Changing a minibinder against a SnoaL-like protein

The target is a SnoaL-like domain-containing protein from Paenibacillaceae, possibly one domain of it.

Target sequence: MTPTSIVPSIIRTLLSKFARDLDPQEFEIRKVLADETSAFAWVRFKHRVRSTNRTFESCWAVVVEVQDGKIKYFRGFENTGALEAAFRPN

Starting binder sequence: SSYYYNLLRELGFSESEAEEIEAKIDEAEDEEDVEEIYEEAAEILEKKKPLSPRQFILLFLLLILIFARVARRQ

Folding the sequences together gives this model.
């Protein structure tokens, strides 16, 4: 399976779960940095929580490492504290 | 005005390729359409040369953007 085929599967799993609970409002790519083997992205997003109708902003970082045209490492980092706060009833 | 067009050009698509893909993004209605766009875009880029780490991450972010656009229609 090629690296590009794996990426859609990962995204589908994550976004299916988030789409049930979250309504995307904004998505901004703040910065992308890369060298010959690795890339990093800093992203700001804004979502509306469907159940509480509250919005929150947070950030997300993504790291990828590629070797010989294949993804060797792929990971996202997010602020789960902001997410939990947006879901609280008060 | 065309955030997708600019991202596609940064990915390495030609003007005509970026316009074609943007038109498909505008018409996308569900997750299957989004996956099809991703696969076509990745295939075009891979024909030119192996994807760089920058291209991988930009393609990933593009897919998220398109998926978020489609999800808002729900």
């Amino acid at each position: 399976m090629t690296p590009t085929s794996i990426v859609p599967s990962i995204i589908r799993t994550l976004l299916s779960k988030f789409a049930r609970d979250l309504d995307p409002q904004e998505f901004e790519i703040r910065k992308v940095l890369a060298d010959e083997t690795s890339a990093f992205a800093w992203v700001r997003f804004k979502h509306r929580v469907r159940s509480t109708n509250r919005t929150f902003e947070s950030c997300w970082a993504v790291v990828v490492e590629v070797q010989d045209g294949k993804i060797k490492y792929f990971r996202g980092f997010e602020n789960t504290g902001a997410l939990e706060a947006a879901f609280r009833p008060n | 005005s065309s955030y997708y067009y600019n991202l596609l050009r940064e990915l390495g698509f030609s003007e005509s390729e970026a316009e074609e893909i943007e038109a498909k993004i505008d018409e996308a209605e569900d997750e299957e359409d989004v996956e099809e766009i991703y696969e076509e875009a990745a295939e075009i880029l891979e024909k030119k040369k192996p994807l760089s780490p920058r291209q991988f991450i930009l393609l990933f972010l593009l897919l998220i953007l398109i998926f978020a656009r489609v999800a808002r229609r729900q």

All structures and binding effects described here are computed, and none has been measured.

What does Phe56Ala+Leu63Tyr, in the binder's fourth helix, do to the starting design? It is predicted to be beneficial, and this mutant becomes the incumbent, the design on which new changes are made. Phe56 lay against target Pro3, Val66 and Ile71, of which the small alanine keeps only Ile71. Position 63 moves from target Ile11 to Leu15, which binder Ile64 now touches too. The broad tyrosine ring may suit that nonpolar helix surface, but either change could account for the gain.

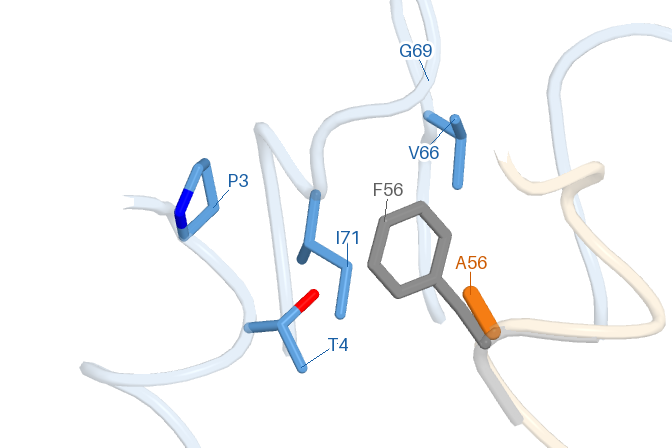
Phe56Ala near target Pro3, Val66 and Ile71, with the old side chain gray, the new one orange and target residues blue. Each close-up shows one of several predicted models, with close polar atoms joined by dashes; the discussion ignores those that don't recur across predictions.

How does Glu31Asp+Glu35Gln, in the third helix, compare? It is predicted to be neutral, so the incumbent stays. The shorter Asp31 loses a hydrogen bond to target Ser16. Uncharged Gln35 still rests on target Arg12 but cannot keep the salt bridge. These polar links seem dispensable, although a new hydrogen bond from binder Arg72 to the backbone of target Pro24 may compensate.

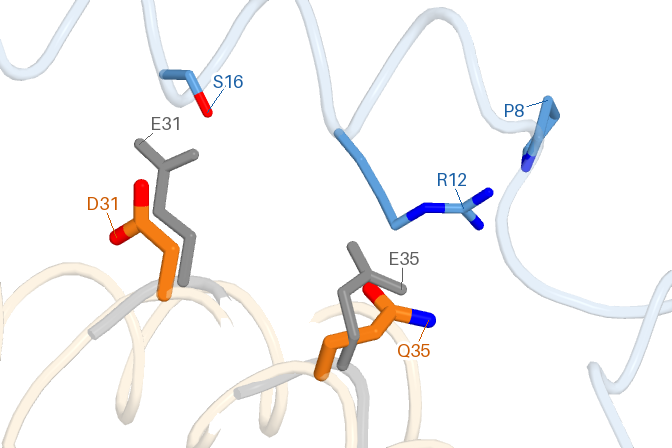
Glu31Asp and Glu35Gln with target Pro8, Arg12 and Ser16.

What about Arg54Phe+Leu65Ala, in the fourth helix? Computed binding is about level, and neither change is kept. Phe54 gives up arginine's hydrogen bond to the backbone of target Val32 but lies against both Val32 and Ala34, perhaps an even trade. Ala65 touches target Phe27 as leucine did, suggesting that this contact needs little bulk.

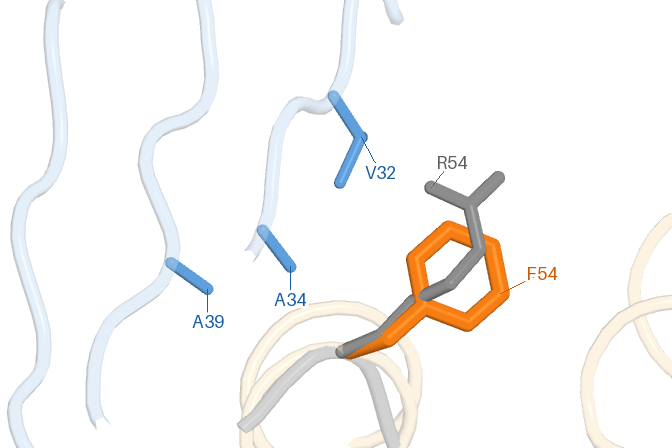
Arg54Phe beside target Val32, Ala34 and Ala39.

Where does Leu7Trp+Ser52Tyr lead? Predicted affinity falls steeply, and the mutant is set aside. In the first helix, Trp7 meets target Ile29 just as leucine did. Loop residue Ser52 had no stable contact, and tyrosine only grazes target Val66. Binder Ala71 also shifts from target Pro24 to Ala19. The large rings may disturb how the binder sits, but the contacts do not explain so large a loss.

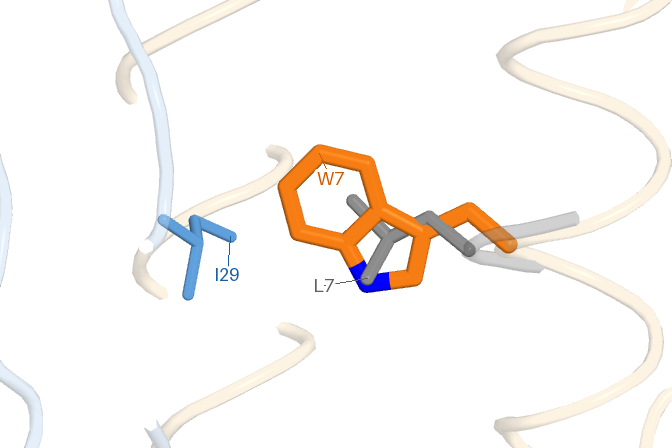
Leu7Trp next to target Ile29.

What happens with Leu65Ser+Arg72Ser, toward the end of the fourth helix? Computed binding goes up, making this the new incumbent. Ser65 retains the contact with target Phe27. Arg72 leaned on target Pro24, whereas Ser72 forms hydrogen bonds to Asp23 and the Pro24 backbone. Binder Ala56 meanwhile slips off target Ile71. A short hydroxyl side chain plausibly suits the polar groups around position 72, though the two serines share the credit.

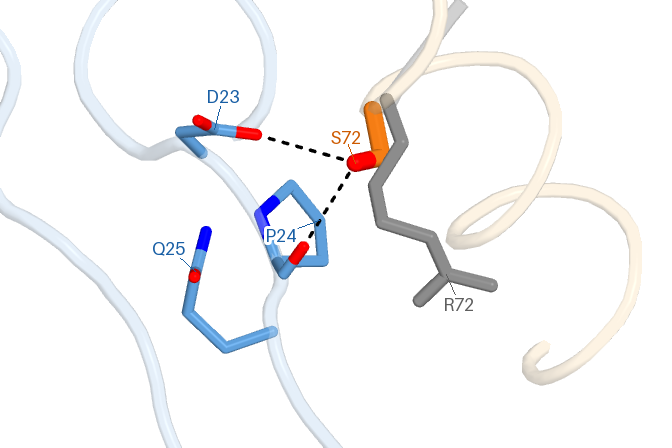
Arg72Ser with target Asp23, Pro24 and Gln25.

How does Leu7Tyr+Ser72Leu fare? It is predicted to be strongly deleterious and is dropped. Leu72 rests on target Pro24, but with no hydroxyl it loses the hydrogen bonds to that residue's backbone and to Asp23. Tyr7 keeps the contact with target Ile29. The lost bonds could matter, and so could the ring, since tryptophan at position 7 also accompanied a large loss.

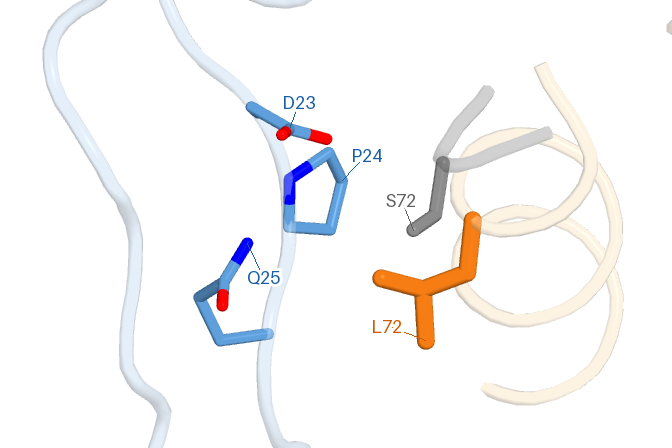
Ser72Leu with target Asp23, Pro24 and Gln25.

What is the effect of Pro53Tyr+Phe67His? Computed binding goes down sharply, leaving the incumbent in place. Pro53, at the start of the fourth helix, nestled against target Glu36, Thr37, Ser38 and Val66, while Phe67 covered target Leu15 and Ala19. The mutant has no reliable bound arrangement from which to read new contacts. Tyrosine may overfill proline's niche, and the more polar histidine may be a poor cover for a nonpolar patch.

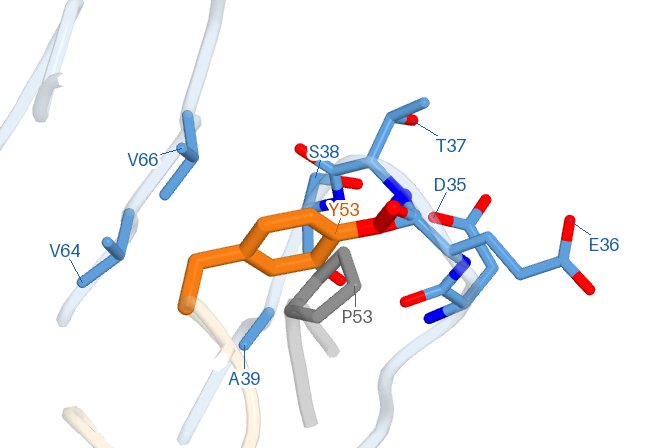
Pro53Tyr among target Glu36, Thr37, Ser38 and Val66.

And Ala56Leu+Ile57Val, at adjacent positions in that helix? Predicted affinity falls, so the pair is not adopted. Leu56 presses on target Ile6 and Ile71, which alanine only brushed. Ile57 spanned target Ala39, Phe40, Ala41, Val62 and Val64, but valine, one carbon smaller, holds only Ala39 and Val64. Thinner coverage of these strands probably outweighs anything the leucine adds.

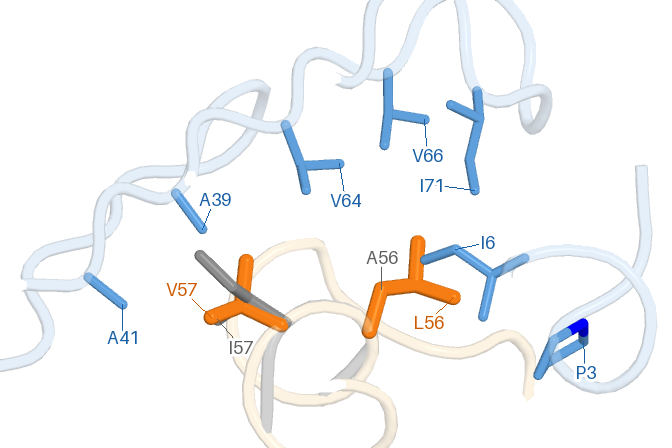
Ala56Leu and Ile57Val with target Ile6, Ala39, Ala41, Val64 and Ile71.

What comes of Leu59Trp+Leu61Tyr? The pair is predicted to be highly deleterious and is discarded. Leu59 scarcely reached target Ile6, while Leu61 sat on target Ile29 and Val43. The mutant cannot be placed on the target with confidence. Crowding by either ring is a reasonable guess, especially at position 61, where leucine was already in close contact.

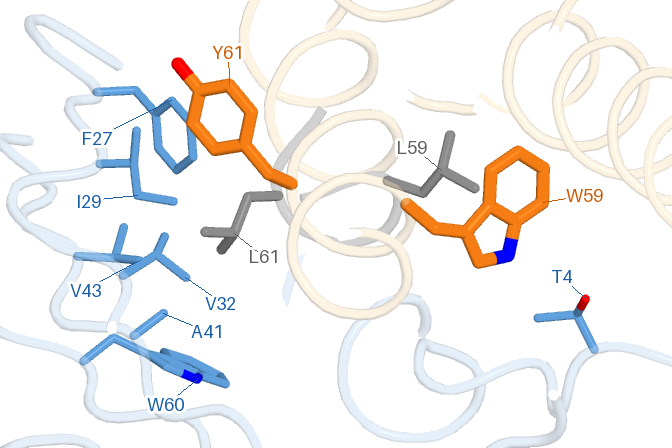
Leu59Trp and Leu61Tyr with target Thr4, Phe27, Ile29 and Val43.

How does the binder respond to Tyr4Phe+Phe60Leu? Predicted affinity rises, and the mutant takes over as incumbent. Position 4, in the first helix, has no lasting target contact before or after. Binder Phe60 touched target Trp60, Val62 and Phe74, and leucine keeps only Phe74. Binder Ile64 now reaches target Trp60 and binder Glu46 reaches target Pro3, while binder Ser65 eases off target Phe27. The smaller leucine may let the helix settle better, although an indirect effect of Phe4 cannot be excluded.

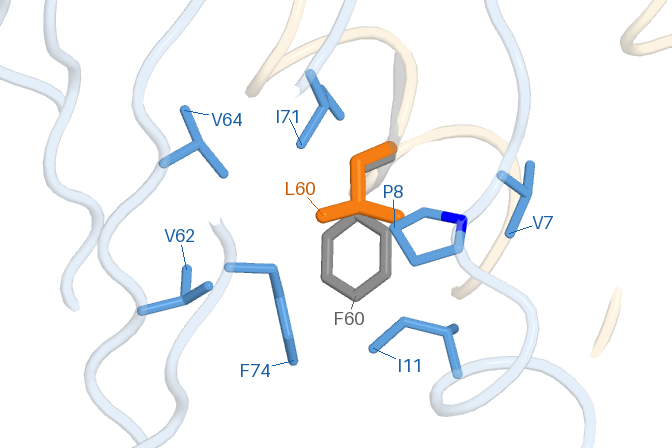
Phe60Leu among target Ile11, Val62 and Phe74.

What does Pro53Lys+Ile57Glu bring? Computed binding drops a long way, and the incumbent stands. No dependable complex emerges to replace proline's fit against target Glu36 to Ser38, or isoleucine's against Ala39 to Ala41, Val62 and Val64. Burying a charge is costly, so glutamate on this largely nonpolar surface is a likely cause. The long, charged lysine may also fit poorly.

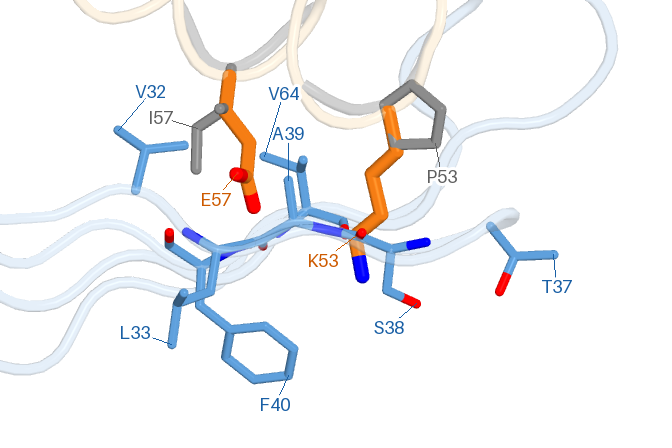
Pro53Lys and Ile57Glu, laid onto the incumbent's pose, with target Thr37, Ser38, Ala39, Phe40 and Val64.

How does Glu31Asp+Pro53Phe turn out? Predicted affinity falls heavily, and the mutant, whose position on the target is uncertain, is not kept. Glu31 only skimmed target Ser16, and aspartate there was part of a neutral mutant earlier. Suspicion therefore rests on Phe53, whose ring may be too big for the niche by target Thr37, Ser38 and Val66.

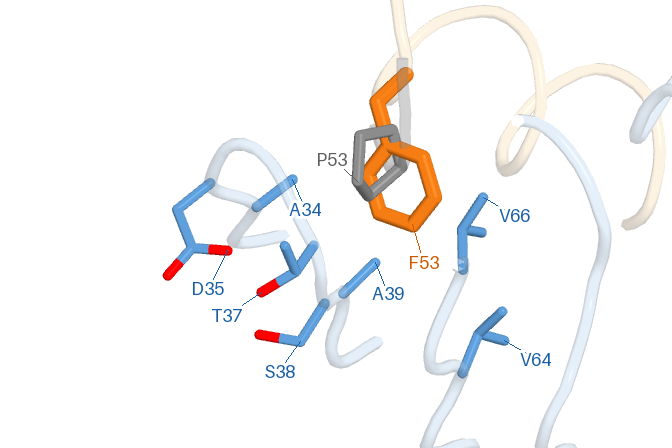
Pro53Phe near target Thr37, Ser38 and Val66.

What follows from Leu61Ala+Ala68Ile? Computed binding goes far down, so both changes are left behind. Ala61 keeps target Phe27 and Ile29 but no longer reaches Val43. Ile68 adds target Glu26 and Phe27 to alanine's contact with Pro24. Elsewhere some contacts form, but binder Leu7 leaves target Ile29 and binder Tyr63 leaves target Val7. A hollow at 61 and extra bulk at 68 may shift the helix unfavorably.

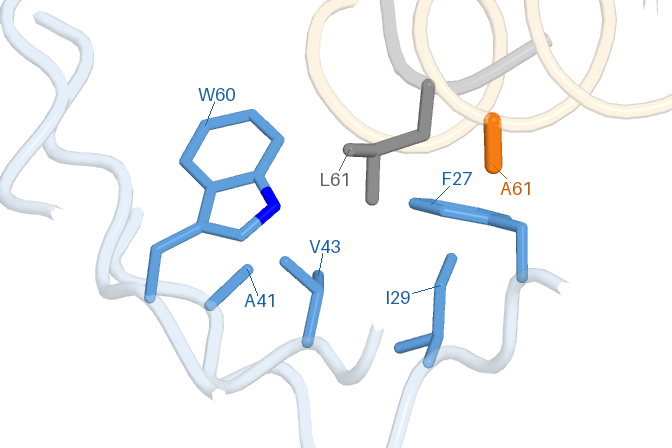
Leu61Ala with target Phe27, Ile29 and Val43.

What does Glu46Asp+Ala56Tyr do? It is predicted to be neutral, and the incumbent is retained. In the third helix, the shorter Asp46 loses glutamate's contacts with target Pro3 and Ser5. Tyr56 lies against target Val66 and Ile71, which alanine hardly met, and forms a hydrogen bond to the backbone of Gly69. Gain and loss may cancel. Either way, position 56 appears to have room for a ring.

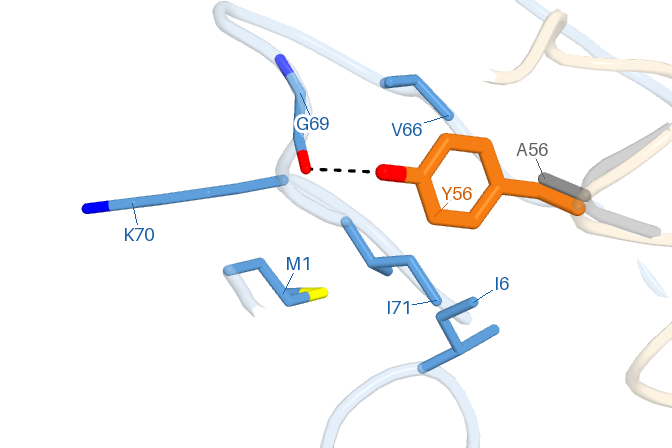
Ala56Tyr with target Val66, Gly69 and Ile71.

Where does Pro53Tyr+Ser65Ile leave the design? It is predicted to be severely deleterious, with no trustworthy bound structure, and is passed over. Ser65 was only just touching target Phe27, and earlier designs accommodated leucine there. Tyr53 is the likelier cause, as losing proline's fit against target Glu36 to Ser38 has accompanied a large loss with every partner change.

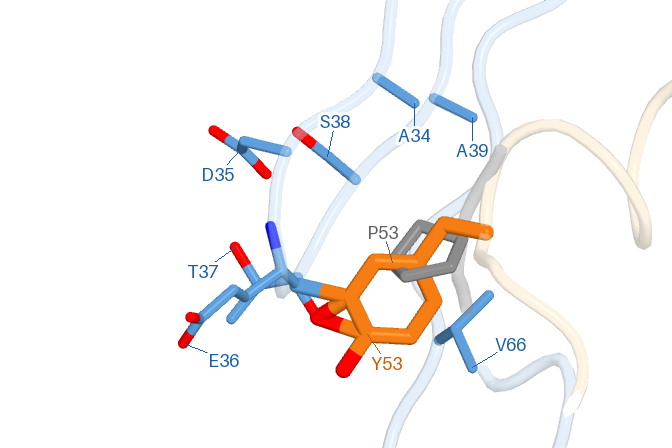
Pro53Tyr beside target Glu36, Thr37, Ser38 and Val66.

What is the result of Leu61Ile+Tyr63Phe? Computed binding goes down, and the incumbent holds. Isoleucine branches closer to the backbone than leucine, and here it keeps target Ile29 but loses Phe27 and Val43. Phe63 stays on target Val7 and Leu15 but, lacking the hydroxyl, no longer meets Arg12. Binder Leu7 also leaves target Ile29, while binder Glu46 gains a hydrogen bond to target Thr4. Exact shape seems to matter at one or both changed positions.

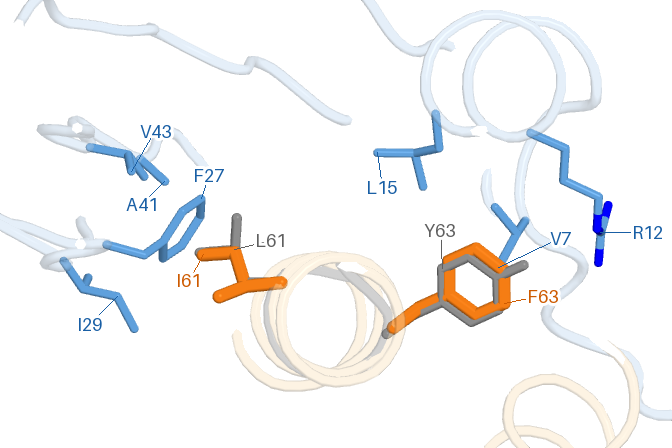
Leu61Ile and Tyr63Phe with target Val7, Arg12, Leu15, Phe27, Ile29 and Val43.

The best design overall carries Tyr4Phe+Phe56Ala+Phe60Leu+Leu63Tyr+Leu65Ser+Arg72Ser. It is predicted to bind far better than the starting design, and its interface is modelled with confidence.

Final binder sequence: SSYFYNLLRELGFSESEAEEIEAKIDEAEDEEDVEEIYEEAAEILEKKKPLSPRQAILLLLLYISIFARVASRQ

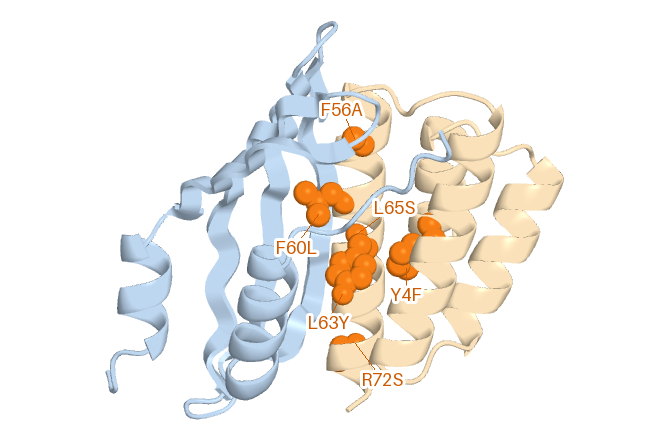
The final complex, with the target pale blue, the binder pale orange and side chains that differ from the start as orange spheres.

Because the changes came in pairs, preferences at single positions are inferences. The predictions favor a binder whose fourth helix lays closely fitted, mostly nonpolar side chains across the target's strands and helix. They favor compact Pro53 against target Glu36 to Ser38 and Val66, Ile57 over target Ala39 to Ala41, Val62 and Val64, and Leu61 against target Phe27, Ile29 and Val43. Binder Leu60 on target Phe74 and Ile64 on target Ile11, Leu15, Phe27 and Trp60 complete this core. Aromatic Tyr63 and Phe67 cover the target helix around Leu15, small Ala68 meets target Pro24, and Leu7 supports the contact with target Ile29.

Around the edges, the predictions favor serine at binder positions 65 and 72, although the Ser72 hydrogen bonds are not among the final design's firm contacts. Positions 31, 35, 46, 54 and 56 look more forgiving. They disfavor rings or lysine at 53, a charged or shorter residue at 57, rings at 7, and larger, smaller or differently branched replacements for Leu61. On this target, predicted binding appears to depend more on fit than on added bulk.